# Designing a minibinder against a GatB/YqeY domain-containing protein

The target is a GatB/YqeY domain-containing protein from Bacteroidota.

Target sequence: MSLELKINNDIKEAMLAKEKTRLESLRAIKAAILLAKTSEGSSHEISDNDVLKIIQKLVKQRKETAEIYKQQNRPELAESELTEAGFMEIYLPKQMTQEELEQVLRQIMEKVGATKPSDMGKVMGVATKELSGKADGRVISETVKRLLN

Starting binder: SNPDWNLTPEDHRWIDEMMEEATQEIMAEIEQQYAEQLARATGGEGAARRRRRFMAARHGQVIPMIEIERQEILAELARRQ

Predicted complex (target, then binder):
């Protein structure tokens, strides 16, 4: 079963179960898939990898919005965004643990000779390429910053 | 568990409400994603016309997509009864 078909089936289940927040999260994915199918190019087919990239982008957007709400002292809105992101994250492959991420980043830092916060650009250039799809870019950035400090 | 729902008038109202909202939610997300694409491209006076045509075309795709979803849900409920 393709990932798109699984999402469509899960939408039906969420409606039957009256799970409004889950349904809203899944419909956001469906809208983004429709957009991808109708963008430039004549292809109406979308791969599971394309769907995963869409979901990763939507999760990132929800988490960034939640941080904005937290900074505005609107924690109930932040929690709503994180709940939606959580429903979307179910479809993503397992992410690296923080310990695994730190180990990889330390190896990258040794490889490029990074020892100071001013070296963060060198580390991020390599890390974002090597860790694409395995860890969120914000988590990578925060971890590198902590490790260099 | 597999809940065996007997649809009440309230359940029908809920399904109708969620299906009505589905179009609005999908169109709002499409508009947001399209706005991001426009921010990366420069557009003249034709940008508003392109957006309007784009959104109308997407609306025409979303309506039948949602109707298929409604029919699949109603068919599933009929099988469970």
């Amino acid at each position: 079963m393709s990932l798109e078909l699984k999402i469509n089936n899960d939408i039906k289940e969420a409606m039957l179960a009256k799970e409004k927040t889950r349904l809203e999260s899944l419909r956001a994915i469906k809208a983004a898939i429709l957009l991808a199918k109708t963008s430039e190019g004549s292809s109406h087919e979308i791969s599971d990898n394309d769907v995963l990239k869409i979901i990763q982008k939507l999760v990132k957007q929800r988490k960034e919005t939640a941080e904005i709400y937290k900074q505005q002292n609107r924690p109930e809105l932040a929690e709503s965004e994180l709940t939606e992101a959580g429903f979307m994250e179910i479809y993503l492959p397992k992410q690296m643990t923080q310990e695994e991420l730190e180990q990889v980043l330390r190896q990258i830092m040794e490889k490029v000779g990074a020892t100071k916060p001013s070296d963060m650009g060198k580390v991020m250039g390599v890390a974002t390429k090597e860790l694409s799809g395995k860890a969120d870019g914000r988590v990578i950035s925060e971890t590198v910053k902590r490790l260099l400090n | 568990s597999n809940p065996d729902w007997n649809l009440t008038p309230e359940d029908h109202r809920w399904i109708d409400e969620m299906m009505e909202e589905a179009t609005q939610e999908i169109m709002a997300e499409i508009e947001q994603q399209y706005a991001e694409q426009l921010a990366r491209a420069t557009g003249g006076e034709g940008a508003a016309r392109r957006r309007r045509r784009f959104m109308a075309a997407r609306h025409g795709q979303v309506i039948p997509m949602i109707e298929i979803e409604r029919q699949e849900i109603l068919a599933e409920l009929a099988r469970r009864q």

All structures and outcomes here are computed rather than measured, so they are plausible but unverified predictions.

## 1. E76W

Q: What happens when E76W puts a large aromatic side chain on the binder's second helix?

A: The variant is a far poorer predicted binder. E76 only grazes target L16, whereas tryptophan rests against it. That closer contact does not explain the loss, and the starting design stays.

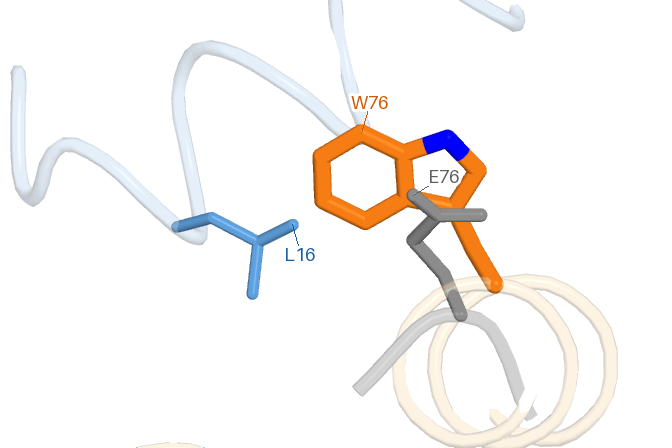
E76W beside target L16, with the old side chain gray, the new one orange and the target blue. Throughout, dashed lines are the polar contacts of just the one model drawn; only those that persist from model to model count as bonds in the text.

## 2. E69L

Q: Can leucine stand in for glutamate on the same helix, as in E69L?

A: The predicted effect is strongly negative. E69 forms a salt bridge with target R27, and with leucine the binder cannot be placed reliably. This basic patch probably needs an acidic partner.

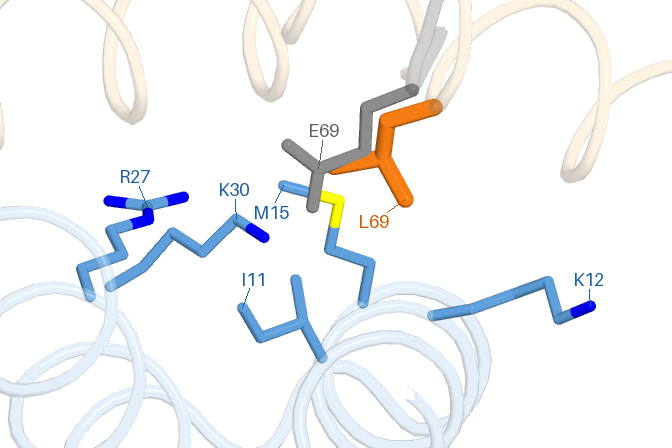
E69L with target I11, K12, M15, R27 and K30.

## 3. Q61F

Q: How does the binder fare with Q61F on its second helix?

A: It is predicted to bind worse. Binder Q61 only brushes target L34 and T38, while phenylalanine packs against both. Elsewhere, however, binder E36 loses its hydrogen bond to the target's own Q61, which suggests that fitting the ring disturbs the wider interface.

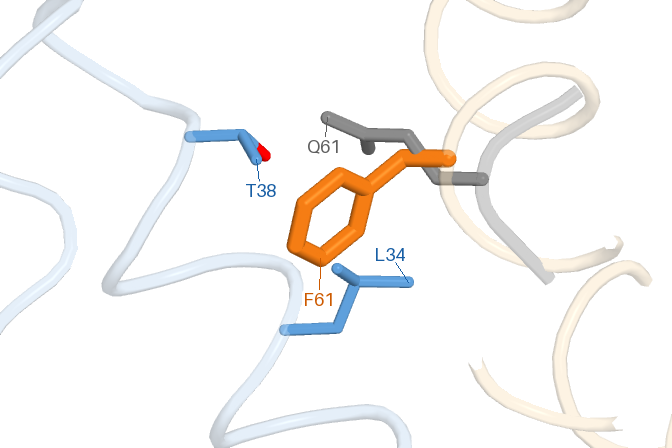
Q61F beside target L34 and T38.

## 4. I30S+E36Y

Q: What comes of a pair of edits on the first helix, I30S+E36Y?

A: A large predicted loss. Originally, I30 lies against target L35 and E36 hydrogen-bonds to target Q61; the variant has no dependable bound arrangement. Serine gives up hydrophobic surface and tyrosine adds bulk, but either edit, or both, could be responsible.

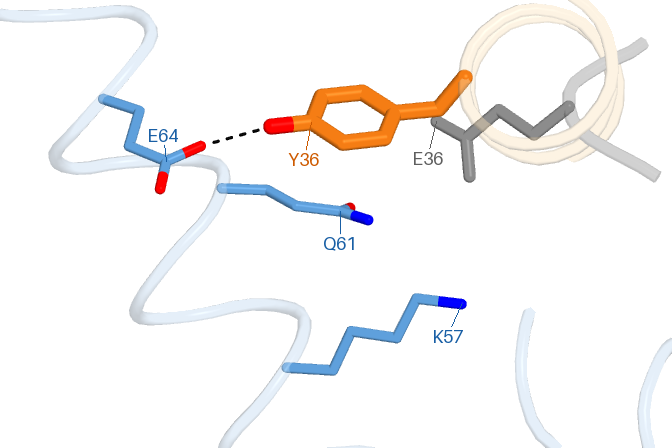
E36Y with target K57, Q61 and E64.

## 5. E72Q

Q: Does removing a charge from the second helix with E72Q matter?

A: Predicted binding is about the same, and the edit is not kept. The salt bridge to target K12 fades to a glancing touch, and binder R58 leaves target T38. Binder E76 and R80 now meet target L16, which may compensate.

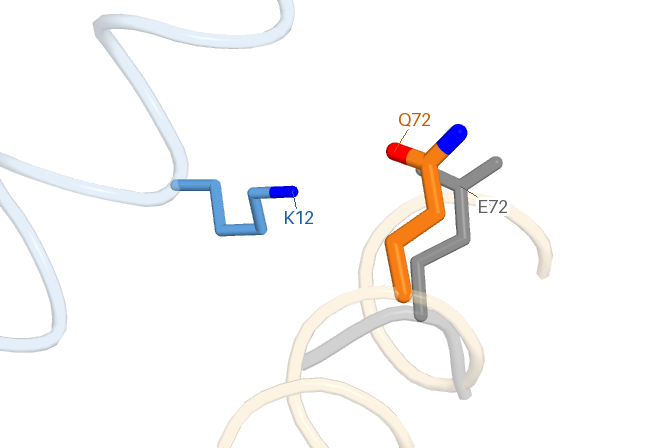
E72Q beside target K12.

## 6. A22F

Q: What if A22F enlarges a small residue on the first helix?

A: The edit is computed to be unfavorable. Alanine sits against target R27, and phenylalanine also reaches target I11 and K30. Although binder M65 gains contact with target L34, binder E29 and E69 lose their salt bridges and E36 its hydrogen bond. The ring seems to displace these polar pairs.

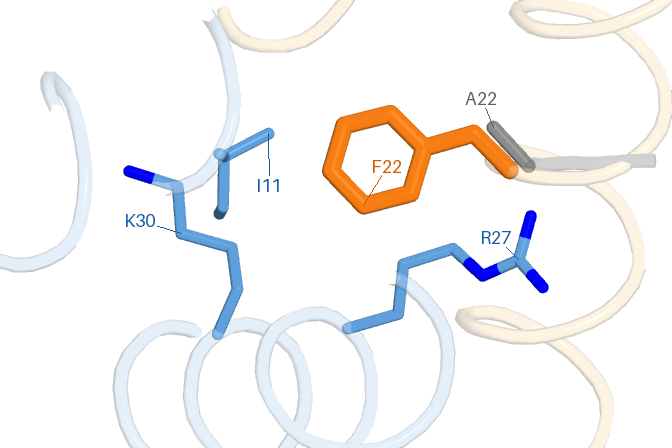
A22F with target I11, R27 and K30.

## 7. R58Q+Q61I

Q: How do the neighboring second-helix edits R58Q+Q61I work out?

A: They make a poorer predicted binder. Q58 keeps the contact with target T38 and adds a hydrogen bond to it, while I61 settles against target L34. As with Q61F, binder E36 loses its hydrogen bond to target Q61. That may be the cost, though the two edits cannot be judged separately.

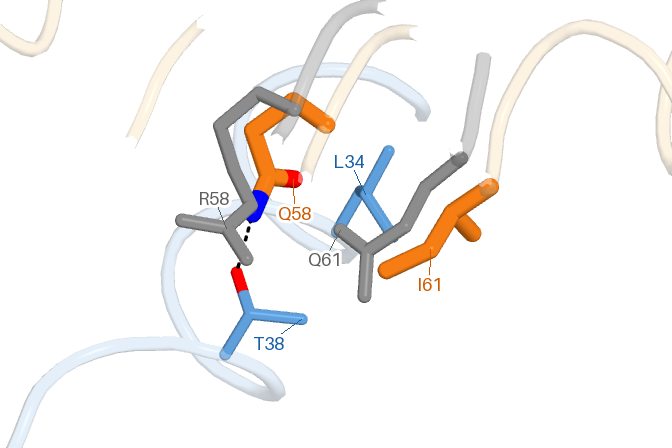
R58Q+Q61I beside target L34 and T38.

## 8. I73D

Q: What does an acidic side chain do late in the second helix, with I73D?

A: The variant is predicted to bind far worse. I73 nestles against target K12 and M15, and with aspartate no convincing complex emerges. Burying a charge against methionine and the hydrocarbon stem of lysine is probably costly.

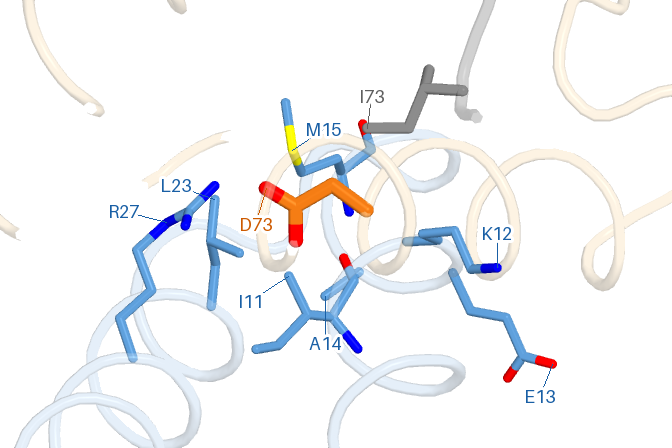
I73D laid onto the earlier design's pose, with nearby target residues including I11, K12, M15 and R27.

## 9. E25I

Q: And if E25I trades an acid for a hydrophobic residue on the first helix?

A: The predicted effect is positive, making this the best design so far. E25 sits close to target E24, another negative charge. Isoleucine packs against that residue instead, presumably relieving repulsion. Binder Q33 also gains a hydrogen bond to target Q61.

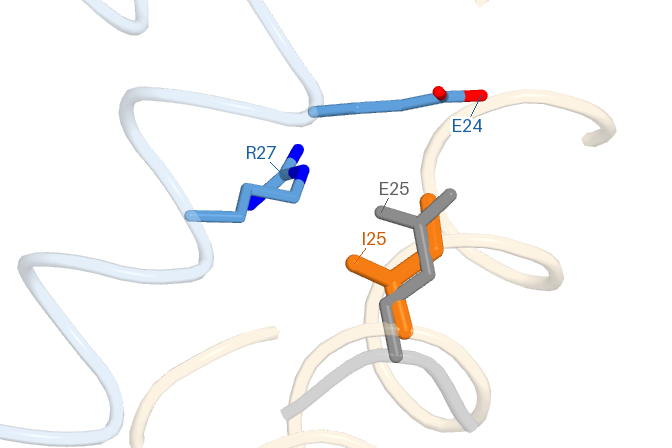
E25I beside target E24 and R27.

## 10. A22K

Q: With I25 carried forward, what does A22K do?

A: It is computed to be highly unfavorable. Alanine fits against target R27, but with lysine the binder's placement becomes uncertain. Given the phenylalanine result, space here appears limited, and a positive charge beside arginine may add to the penalty.

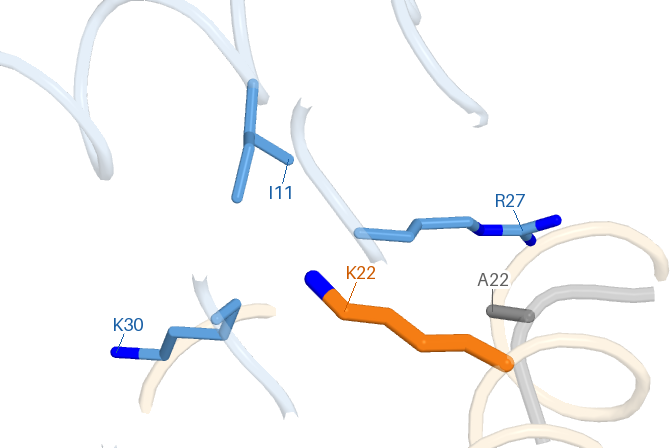
A22K with target I11, R27 and K30.

## 11. W14F+I73L

Q: What follows from one conservative edit on each helix, W14F+I73L?

A: A predicted gain, and both edits join the best design so far. F14 retains tryptophan's contact with target K18, while binder position 73 shifts from target K12 and M15 to M15 and L16. Binder Q61 gains contact with target L34 and binder E69 with target M15, although binder E72 loses its salt bridge. Leucine may suit this hydrophobic patch better, but this variant alone cannot assign the credit.

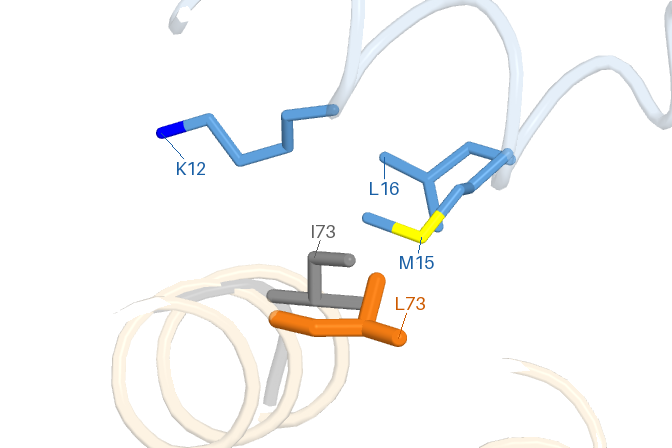
I73L with target K12, M15 and L16.

## 12. F14W+R58L

Q: Suppose tryptophan returns alongside a second-helix edit, as F14W+R58L?

A: The pair is predicted to bind worse, so F14 and R58 stay. W14 keeps the contact with target K18, adds K20 and hydrogen-bonds to the backbone of target M15. Binder position 58 moves from target L35 to L34 and T38. Other contacts form too, but binder Q61 and E76 lose their packing on target L34 and L16, respectively. These mixed changes offer no clear explanation.

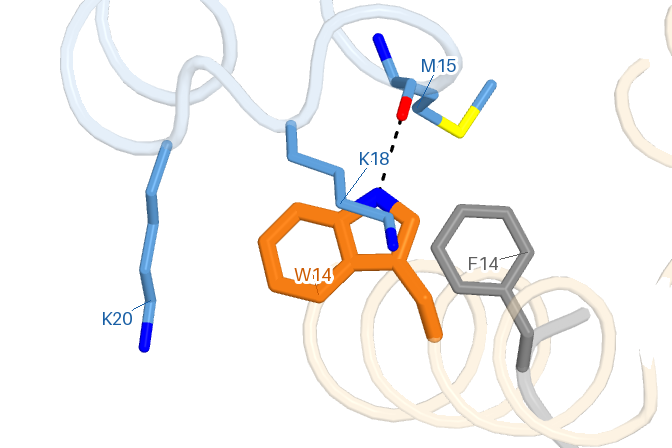
F14W with target M15, K18 and K20.

## 13. Q32R

Q: What about a longer, positive side chain on the first helix, through Q32R?

A: This is a better predicted binder and becomes the best design so far. Q32 has no lasting target contact, whereas arginine forms a salt bridge with target E81, hydrogen-bonds to target T65 and lies along target R62. These interactions apparently outweigh having two positive charges close together.

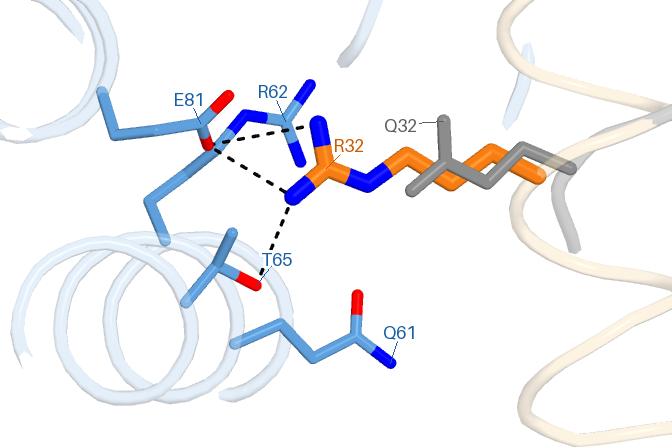
Q32R with target Q61, R62, T65 and E81.

## 14. Q33E

Q: How does a negative charge next door, Q33E, affect the design?

A: The predicted effect is negative. Glutamate stays against target L35 but trades the hydrogen bond to target Q61 for a salt bridge with target K57. Binder R32 stops packing against target R62, as does binder F54 against target L35. The new bridge may come at the expense of the surrounding fit.

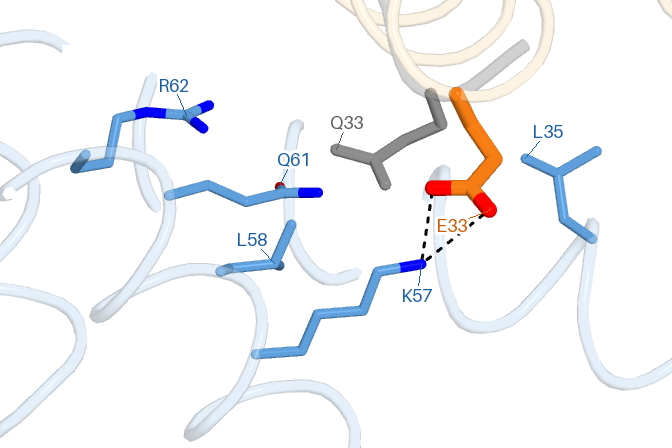
Q33E with target L35, K57, L58, Q61 and R62.

## 15. Q37N

Q: Does shortening a first-helix amide with Q37N make a difference?

A: The edit is computed to be roughly neutral, and Q37 stays. Glutamine lies against target K57 and hydrogen-bonds to it, while asparagine hardly reaches it. That contact seems to contribute little.

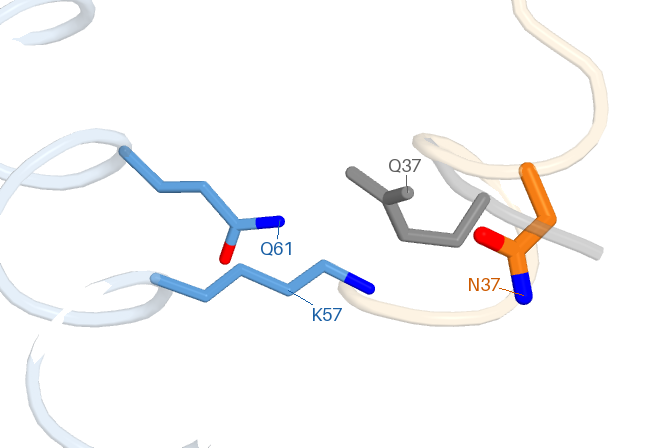
Q37N beside target K57 and Q61.

## 16. Q61E

Q: What happens when Q61E makes binder position 61 acidic?

A: Predicted binding hardly changes, so glutamine is retained. It touches target L34, and glutamate touches both L34 and T38. Similar shape and polarity may explain why this edit is tolerated where the earlier variants with hydrophobic replacements fare worse.

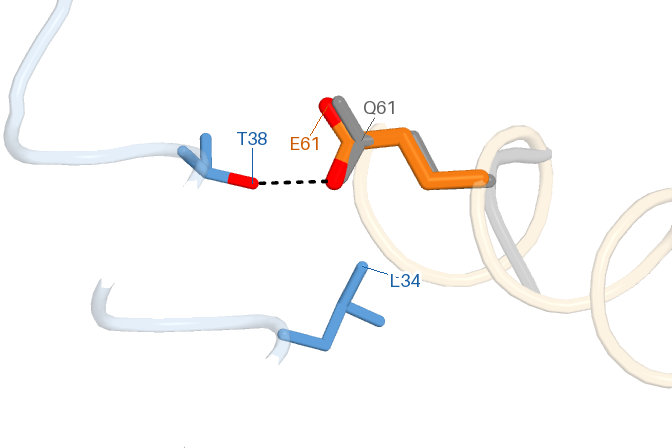
Q61E beside target L34 and T38.

## 17. R32P

Q: How does the first helix respond to R32P?

A: The result is a large predicted loss. Proline keeps none of arginine's contacts with target R62, T65 and E81. Binder I25 also leaves target E24, and binder Q33 loses its hydrogen bond, despite new contacts elsewhere. Proline lacks a backbone hydrogen-bond donor and may distort the helix.

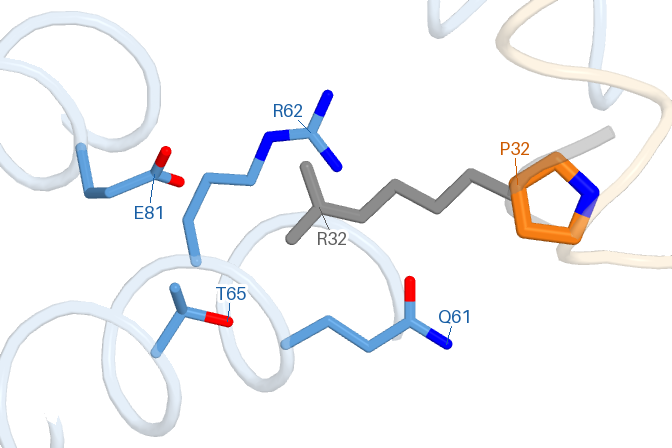
R32P with target Q61, R62, T65 and E81.

## 18. Q33L

Q: What if Q33L makes binder position 33 hydrophobic?

A: There is no clear predicted gain or loss, and Q33 stays. Leucine keeps the contact with target L35 and replaces the hydrogen bond to target Q61 with packing against target A32, apparently an even exchange.

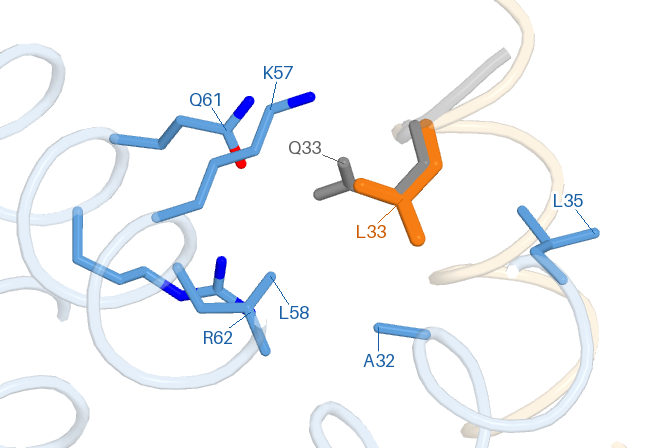
Q33L with nearby target residues including A32, L35 and Q61.

## What the target wants from a binder

The best design overall is variant 13, carrying W14F+E25I+Q32R+I73L. It is predicted to bind far better than the start, with a confidently modelled interface.

Final binder: SNPDWNLTPEDHRFIDEMMEEATQIIMAEIERQYAEQLARATGGEGAARRRRRFMAARHGQVIPMIEIERQELLAELARRQ

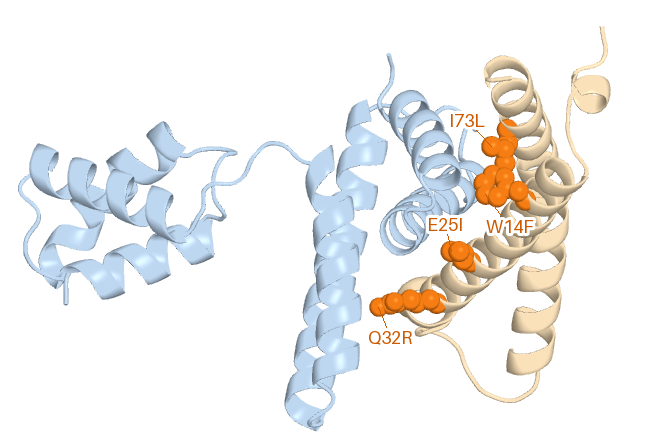
The final complex, with the target pale blue, the binder pale orange and side chains that differ from the start as orange spheres.

The predictions favor hydrophobic side chains over two target patches. Binder M18, M19, L73 and L77 cover target M15 and L16, while binder I26, I30 and F54 cover target A31 and L35. L73 is favored in combination with F14. Between the patches, the preference is for a small binder residue at 22, against target R27, and a nonpolar one at 25, beside target E24.

They also favor matched charges: binder E69 with target R27 and K30, binder E29 with target R62, and binder R32 with target E81. The hydrogen bond from binder E36 to target Q61 looks worth preserving, while Q33L, Q37N, Q61E and E72Q are tolerated.

The predictions argue against bulk at binder position 22, proline at 32, glutamate at 33, phenylalanine at 61, leucine at 69, aspartate at 73 and tryptophan at 76. Several poorer predicted binders gain contacts locally while losing others farther away, so each edit is best judged across the whole interface.